Researcher: The target is a Gcp-like domain-containing protein from Candidatus Gottesmanbacteria, possibly a single domain of it.

Target sequence: MNCKLYFDSSDSFNIIVRLYKQDKLLVEKTKLQKFTSQALLPLINQVCQTAKIKITHISAVEFNTGPGSYTGLKVGAAIANTLGWFLKIPVNGKINIPIEPVYQ

Starting nanobody, numbered sequentially: QVQLVETGGGLVQPGGSLKLSCAASGSIISFFASGWYRQAPGKQRELVATMVGEDPKNSEDSVKGRFTISRDNAKNTVYLQMNSLKPEDTAVYYCNAVLEENPGVNYWGQGTQVTVSS

Predicted structure:
Amino acid sequence: MNCKLYFDSSDSFNIIVRLYKQDKLLVEKTKLQKFTSQALLPLINQVCQTAKIKITHISAVEFNTGPGSYTGLKVGAAIANTLGWFLKIPVNGKINIPIEPVYQ
Amino acid sequence: QVQLVETGGGLVQPGGSLKLSCAASGSIISFFASGWYRQAPGKQRELVATMVGEDPKNSEDSVKGRFTISRDNAKNTVYLQMNSLKPEDTAVYYCNAVLEENPGVNYWGQGTQVTVSS
Repeated sequence: MNCKLYFDSSDSFNIIVRLYKQDKLLVEKTKLQKFTSQALLPLINQVCQTAKIKITHISAVEFNTGPGSYTGLKVGAAIANTLGWFLKIPVNGKINIPIEPVYQ
Repeated sequence: QVQLVETGGGLVQPGGSLKLSCAASGSIISFFASGWYRQAPGKQRELVATMVGEDPKNSEDSVKGRFTISRDNAKNTVYLQMNSLKPEDTAVYYCNAVLEENPGVNYWGQGTQVTVSS
């Protein structure tokens, strides 16, 4: 079953997380605050909980690679690549290849 | 800095069982993702089982139903229960983890040997 996680942490004051099932948006959550390294993952967990979908059932991850905020992009890439690595799923369409963001 | 230490390896006969442990150092540990990998001589390292958040996922059909990953958060420890062991399971087993506190750092243990031989 197609279950895609999308997030955008490229803006230092606006985090967006979306969960799609079969290309239909199920849940979107945003957080308007200054980005910290601890902000993105809780929002991803909340989106999965609201959708009643376990994070291990995500079949693809997409995230905004920038340009944008250094801290937001670094944490975003780390979380996306961790999911790709541990779940063996594509990240921005690539499998087993860490995605490096564009900071400038 | 967090360190991962694997224990519980050893010599076991075919059909036997072992439980591997991966203990993380530190007083407060929140695992984002953890996994067990193995590497047999002359082979590439392969993912055996993974856990993201509280949810387990086995990666290989050959170990499905025989190996179970679990976690004890109070002990900062991830486990691999291995049942119905076969000679083909002989390998060095490594623990791998990413913590919620620092998702940019990928931690590895030094490995523990599992040998299945009659």

Modeller: All structures and binding effects here are predictions from modelled interfaces, not measurements.

Researcher: The first design makes p.Gly35Leu in the nanobody's CDR1, where glycine grazes the target's Phe86. What happens?

Modeller: It ranks far below the starting design, which remains the parent. No reliable pose emerges, perhaps because leucine finds no room.

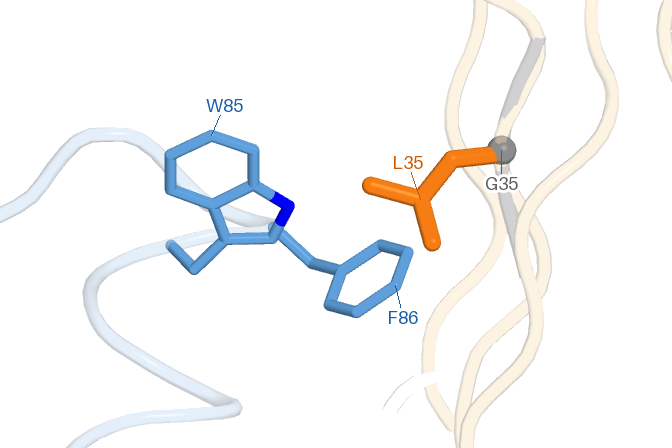
p.Gly35Leu overlaid on the parent's pose near Trp85 and Phe86, with the old side chain gray, the new one orange and target residues blue. The close-ups each come from a single predicted structure, whose polar contacts are dashed; a bond that most other predictions lack is treated as absent in the text.

Researcher: What about p.Phe31Tyr with p.Ser34Thr in CDR1? Phe31 has no steady target contact, and Ser34 brushes the target's Phe86.

Modeller: The score is about level, so the parent stays. Both positions remain marginal to the interface, which may explain the tolerance.

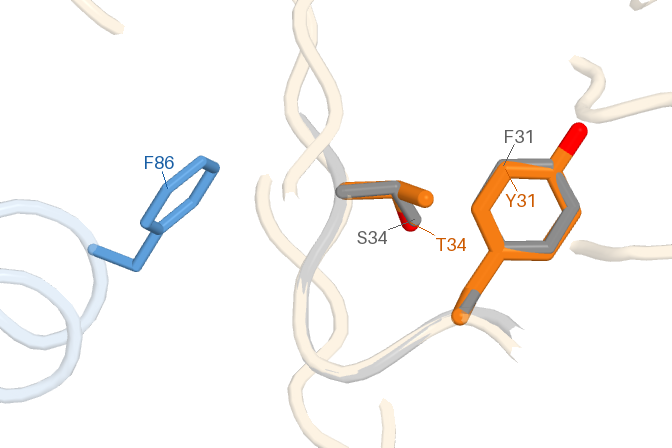
p.Phe31Tyr and p.Ser34Thr, with the target's Phe86.

Researcher: Next come p.Phe32Thr and p.Thr50Ile. Phe32 rests against the target's Leu41, Ile79, Thr82 and Leu83, while Thr50, in CDR2, touches its Phe86 and hydrogen-bonds to that backbone.

Modeller: Computed binding drops sharply, with no dependable pose. Losing either the ring or Thr50's hydroxyl could be responsible.

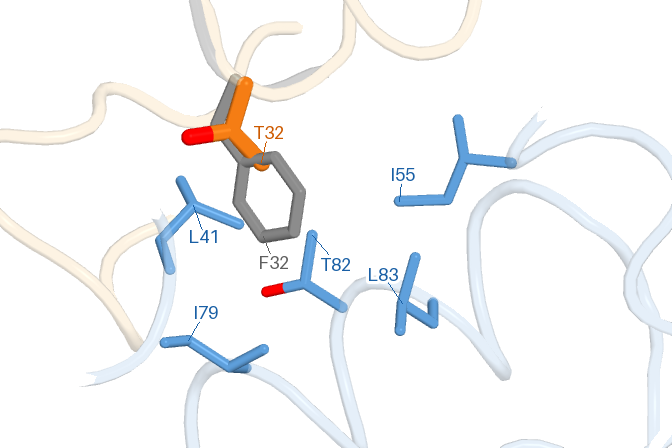
p.Phe32Thr overlaid on the parent's pose, with target Leu41, Ile55, Ile79, Thr82 and Leu83.

Researcher: In CDR3, Glu100 lies against the target's Leu41 and Asn106 skims its Trp85. How do p.Glu100Ala and p.Asn106Gln fare?

Modeller: They rank higher and give the new parent. Ala100 hardly reaches Leu41, Gln106 packs against Trp85, and the nanobody's Pro103 gains a backbone hydrogen bond to target Thr82, though Asn96 and Trp108 lose contacts with Trp85. Removing a charge beside leucine may help, as may glutamine's longer reach.

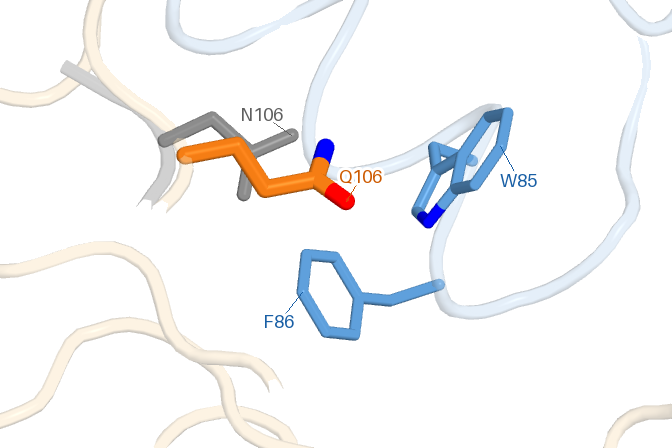
p.Asn106Gln, with the target's Trp85 and Phe86.

Researcher: And p.Gly35Pro with p.Asp55Leu? Gly35 sits at the edge of target Phe86, and CDR2's Asp55 meets target Lys54 and Thr56.

Modeller: That design scores far below the parent and has no trustworthy pose. Proline may distort the strand, or leucine may suit those polar neighbours poorly.

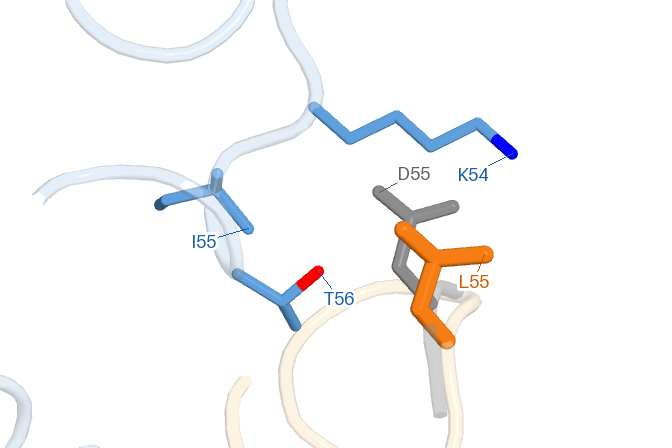
p.Asp55Leu, with the target's Lys54, Ile55 and Thr56.

Researcher: Consider p.Val52Leu with p.Gln106Trp. CDR2's Val52 contacts the target's Ile55 and Leu87, and Gln106 its Trp85.

Modeller: It ranks much lower. Leu52 additionally reaches target Thr56 and Leu83, and Trp106 reaches Phe86, so contacts don't explain the drop. Crowding is possible.

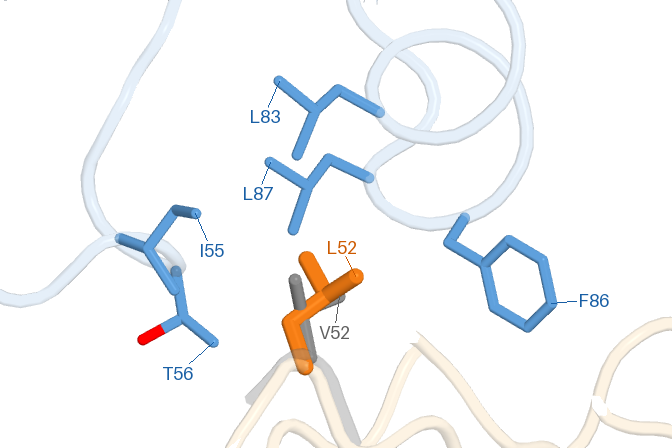
p.Val52Leu, with target Ile55, Thr56, Leu83, Phe86 and Leu87.

Researcher: Now p.Ser34Thr returns with p.Pro103Leu. Ser34 grazes target Phe86, while Pro103 touches target Ala78 and Ile79 and bonds to Thr82 through its backbone.

Modeller: Computed binding goes up, and this becomes the parent. Thr34 stays peripheral, Leu103 keeps only Ile79, and the nanobody's Val52 picks up target Thr56. Leucine may fit that hydrophobic surface better, but neither edit is isolated.

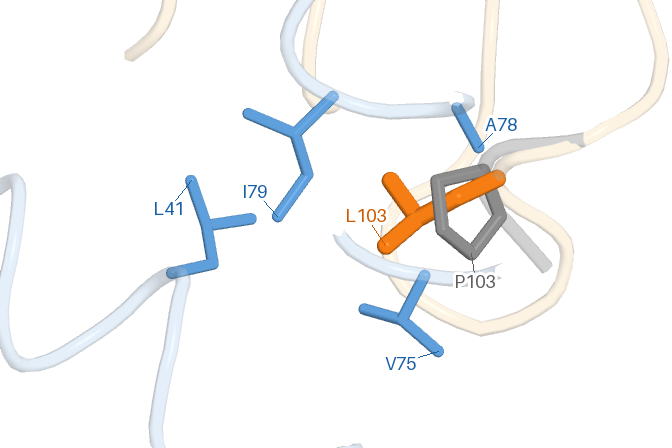
p.Pro103Leu, with target Leu41, Val75, Ala78 and Ile79.

Researcher: Thr34 only brushes the target's Phe86. What does p.Thr34Trp do?

Modeller: It scores below the parent. Tryptophan gains no contact, and its bulk may disturb the nanobody's own packing.

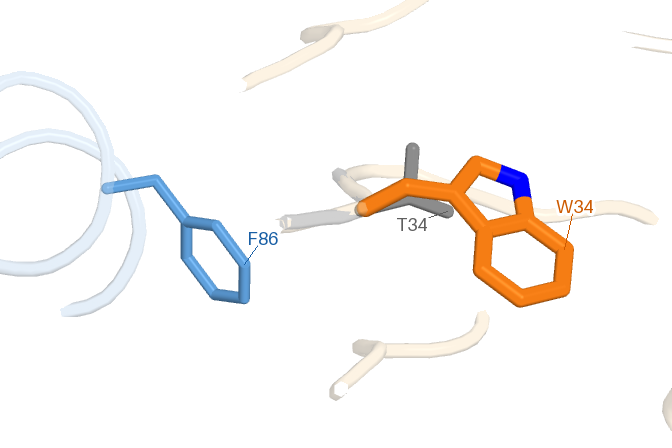
p.Thr34Trp, with the target's Phe86.

Researcher: And p.Thr34Val, from that same light contact?

Modeller: The ranking barely moves, and Thr34 stays. Valine has a similar shape and grazes target Phe86 likewise, suggesting the hydroxyl matters little.

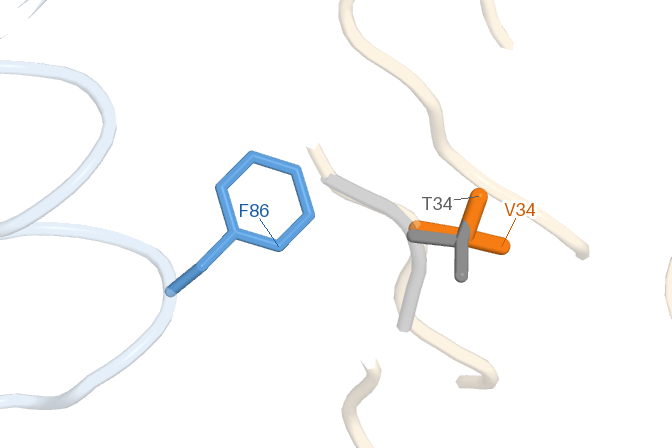
p.Thr34Val, with the target's Phe86.

Researcher: Gly53 in CDR2 makes no steady target contact. How does p.Gly53Phe compare?

Modeller: It scores above the parent and replaces it. The ring settles against the target's Leu41, Ile44, Asn45 and Ile55, probably covering a largely hydrophobic patch that glycine leaves open. The nanobody's Asp55 now touches target Ile55 and hydrogen-bonds to its backbone, while Thr50 and Lys57 lose their bonds to the target's backbone.

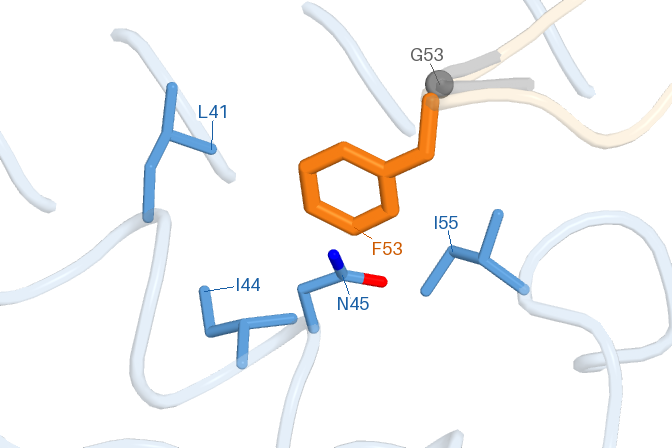
p.Gly53Phe, with target Leu41, Ile44, Asn45 and Ile55.

Researcher: What of p.Pro56Phe with p.Ala100Leu? CDR2's Pro56 skims target Thr56, and Ala100 skims target Leu41.

Modeller: Computed binding falls steeply. Neither larger side chain gains packing, and Phe53 loses target Ile44, although Thr50 and Asn96 regain hydrogen bonds. A shift in CDR2 may be involved.

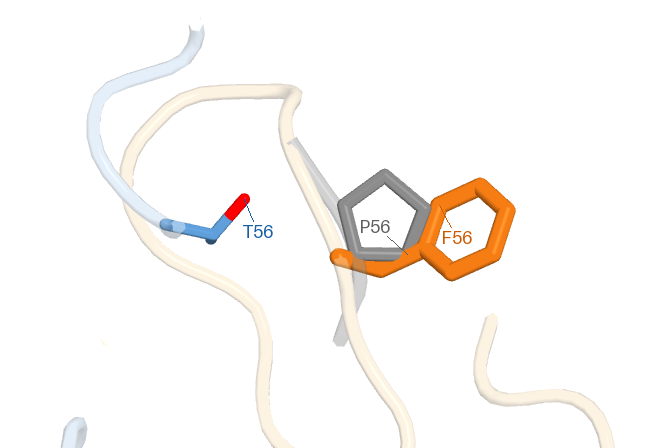
p.Pro56Phe, with the target's Thr56.

Researcher: Take p.Thr34Ser with p.Val52Ile. Thr34 grazes the target's Phe86, and Val52 lies against its Ile55 and Leu87.

Modeller: It roughly ties with the parent, which stays. Ser34 remains marginal, while Ile52 adds target Thr56, Leu83 and Phe86 without evident benefit. Isoleucine keeps valine's branching near the backbone, which may help it fit.

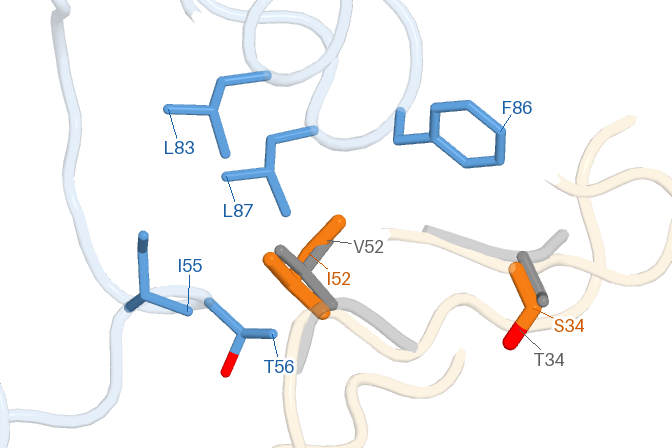
p.Thr34Ser and p.Val52Ile, with target Ile55, Thr56, Leu83, Phe86 and Leu87.

Researcher: How about p.Phe32Leu with p.Thr34Arg? Phe32 spans target Leu41, Ile79, Thr82 and Leu83, and Thr34 brushes target Phe86.

Modeller: The design ranks far lower. Leu32 loses Ile79 and Leu83, and Arg34 adds no contact. Leucine probably underfills the site, though arginine's bulk and charge could also hurt.

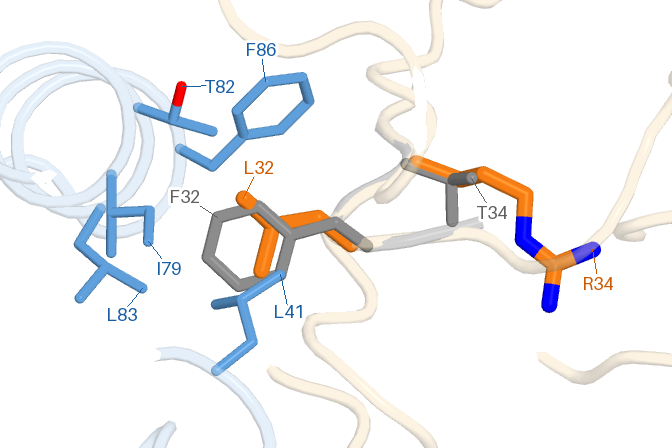
p.Phe32Leu and p.Thr34Arg, with target Leu41, Ile79, Thr82, Leu83 and Phe86.

Researcher: Then p.Asp55Ser with p.Val98Phe? Asp55 touches target Lys54, Ile55 and Thr56 and bonds to Ile55's backbone. CDR3's Val98 meets target Thr82 and Phe86.

Modeller: It scores well below the parent. Ser55 retains only Thr56. Phe98 reaches target Trp85, but Gln106 loses a hydrogen bond there and Val52 loses target Leu87. Both the missing aspartate and crowding by the ring are plausible causes.

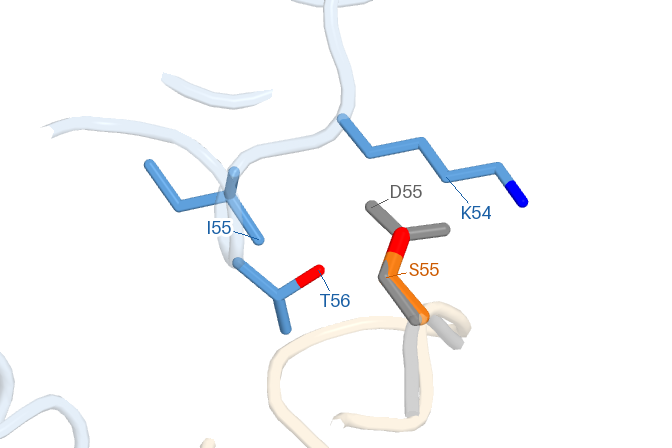
p.Asp55Ser, with the target's Lys54, Ile55 and Thr56.

Researcher: CDR1's Ala33 sits against the target's Phe86. What follows from p.Ala33Leu?

Modeller: Computed binding goes down a long way. Leucine adds target Thr82, but Gln106's hydrogen bond to target Trp85 disappears. The larger side chain probably spoils a close fit.

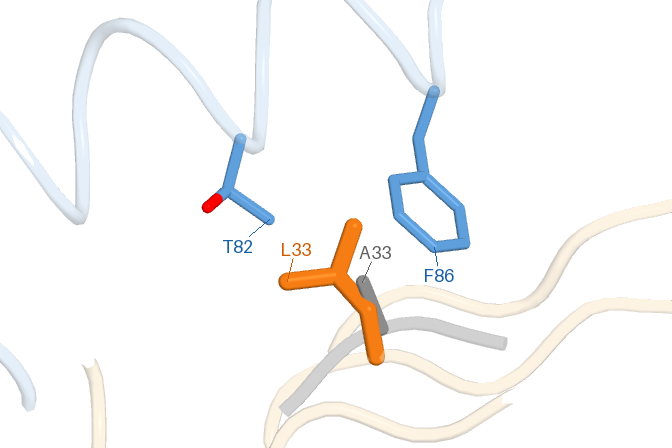
p.Ala33Leu, with the target's Thr82 and Phe86.

Researcher: In CDR3, Asn96 contacts target Phe86 and Leu103 target Ile79. What about p.Asn96Met with p.Leu103Thr?

Modeller: The pair ranks lower. Both keep their partners, but contacts shift elsewhere, with Val98 losing Phe86 and Gln106 its bond to target Trp85. Threonine may cover Ile79 less well, or methionine may displace neighbours.

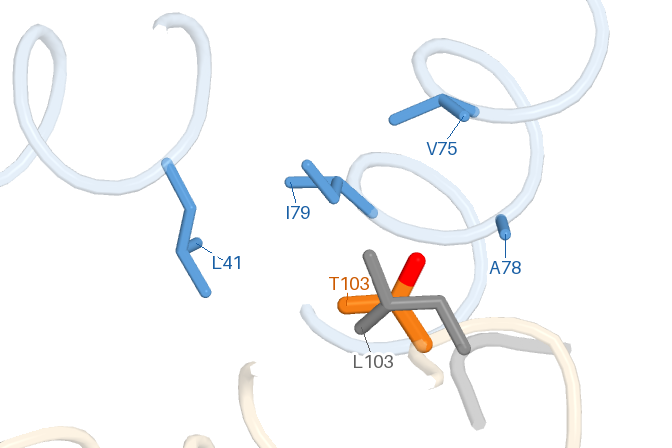
p.Leu103Thr, with target Leu41, Val75, Ala78 and Ile79.

Researcher: Thr50 now only grazes the target's Phe86 and Leu87. Does p.Thr50Ser matter?

Modeller: Computed binding is essentially unchanged, so Thr50 stays. Serine touches Phe86 and hydrogen-bonds to its backbone, and the nanobody's Lys57 bonds to Leu87's backbone again. These bonds may merely replace ones to water.

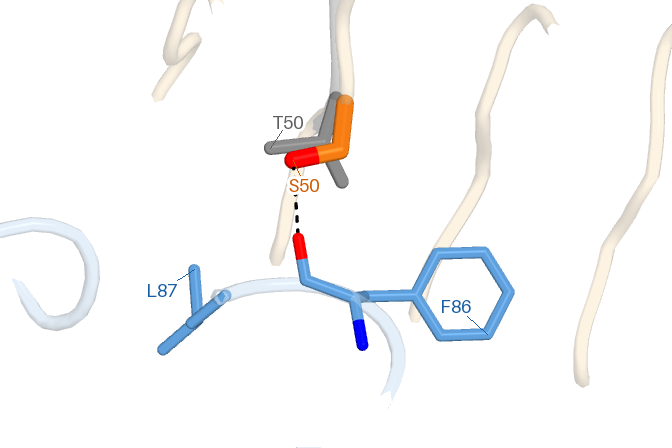
p.Thr50Ser, with the target's Phe86 and Leu87.

Researcher: And p.Gly35Phe with p.Val52Thr? Gly35 skims target Phe86, while Val52 rests on target Ile55 and Leu87.

Modeller: It ranks far below the parent, without a credible pose. Every replacement of Gly35 shares that result, suggesting tight space, though a polar Thr52 could contribute.

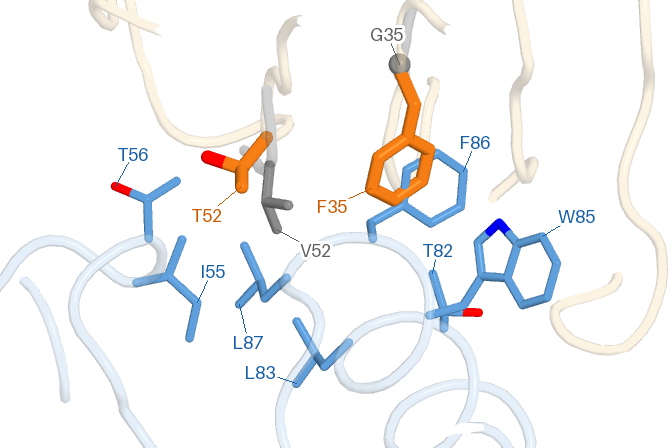
p.Gly35Phe and p.Val52Thr overlaid on the parent's pose, with target Ile55, Thr56, Thr82, Leu83, Trp85, Phe86 and Leu87.

Researcher: Pro56 lightly touches the target's Thr56. What does p.Pro56Gly bring?

Modeller: It scores below the parent. Gly56 only brushes target Ile55 and Thr56. The nanobody's Asp55 loses target Lys54 and Ile55, including the hydrogen bond, although Glu60 gains a salt bridge to target Lys88. Proline probably holds the loop in shape.

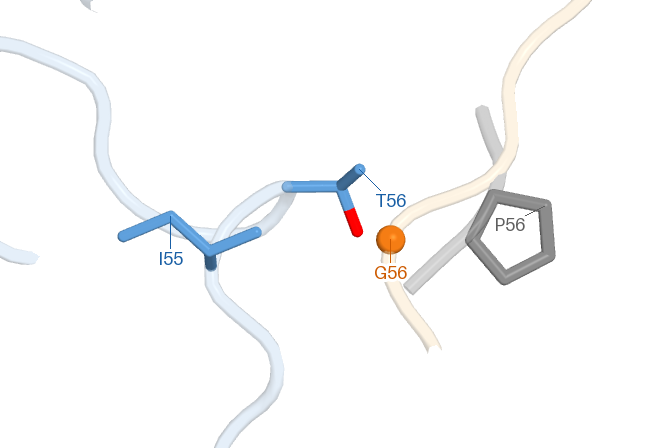
p.Pro56Gly, with the target's Ile55 and Thr56.

Researcher: Which design is best overall?

Modeller: The one carrying p.Ser34Thr, p.Gly53Phe, p.Glu100Ala, p.Pro103Leu and p.Asn106Gln. It ranks far above the start, with a confidently predicted interface.

Its sequence: QVQLVETGGGLVQPGGSLKLSCAASGSIISFFATGWYRQAPGKQRELVATMVFEDPKNSEDSVKGRFTISRDNAKNTVYLQMNSLKPEDTAVYYCNAVLAENLGVQYWGQGTQVTVSS

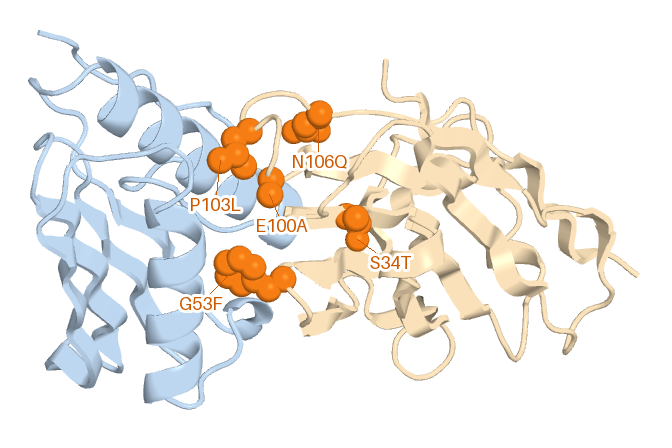
The final complex, with the target pale blue, the nanobody pale orange and side chains differing from the start as orange spheres.

Researcher: So what does this target want from a binder?

Modeller: The predictions favor closely fitted hydrophobic cover of its helices. The nanobody's Phe32 covers target Leu41, Ile79, Thr82 and Leu83, and Phe53, the only gain isolated to one edit, covers Leu41, Ile44, Asn45 and Ile55. Valine or isoleucine suits position 52, and Leu103 meets target Ile79.

Around the target's Phe86, they favor the compact Ala33, Gly35, Asn96 and Val98. Target Trp85 takes hydrogen bonds from Tyr37 and Gln106 and packing from Trp108. The nanobody's Asp55 bonds to the backbone of target Ile55, apparently supported by Pro56. Position 34 accepts serine, threonine or valine, position 50 serine or threonine, and the best design has alanine at 100.

The predictions argue against bulk at nanobody positions 33 to 35, shrinking Phe32, and replacing Asp55 or Pro56, though several of these lessons rest on paired edits. Extra contacts alone do not reliably raise computed binding.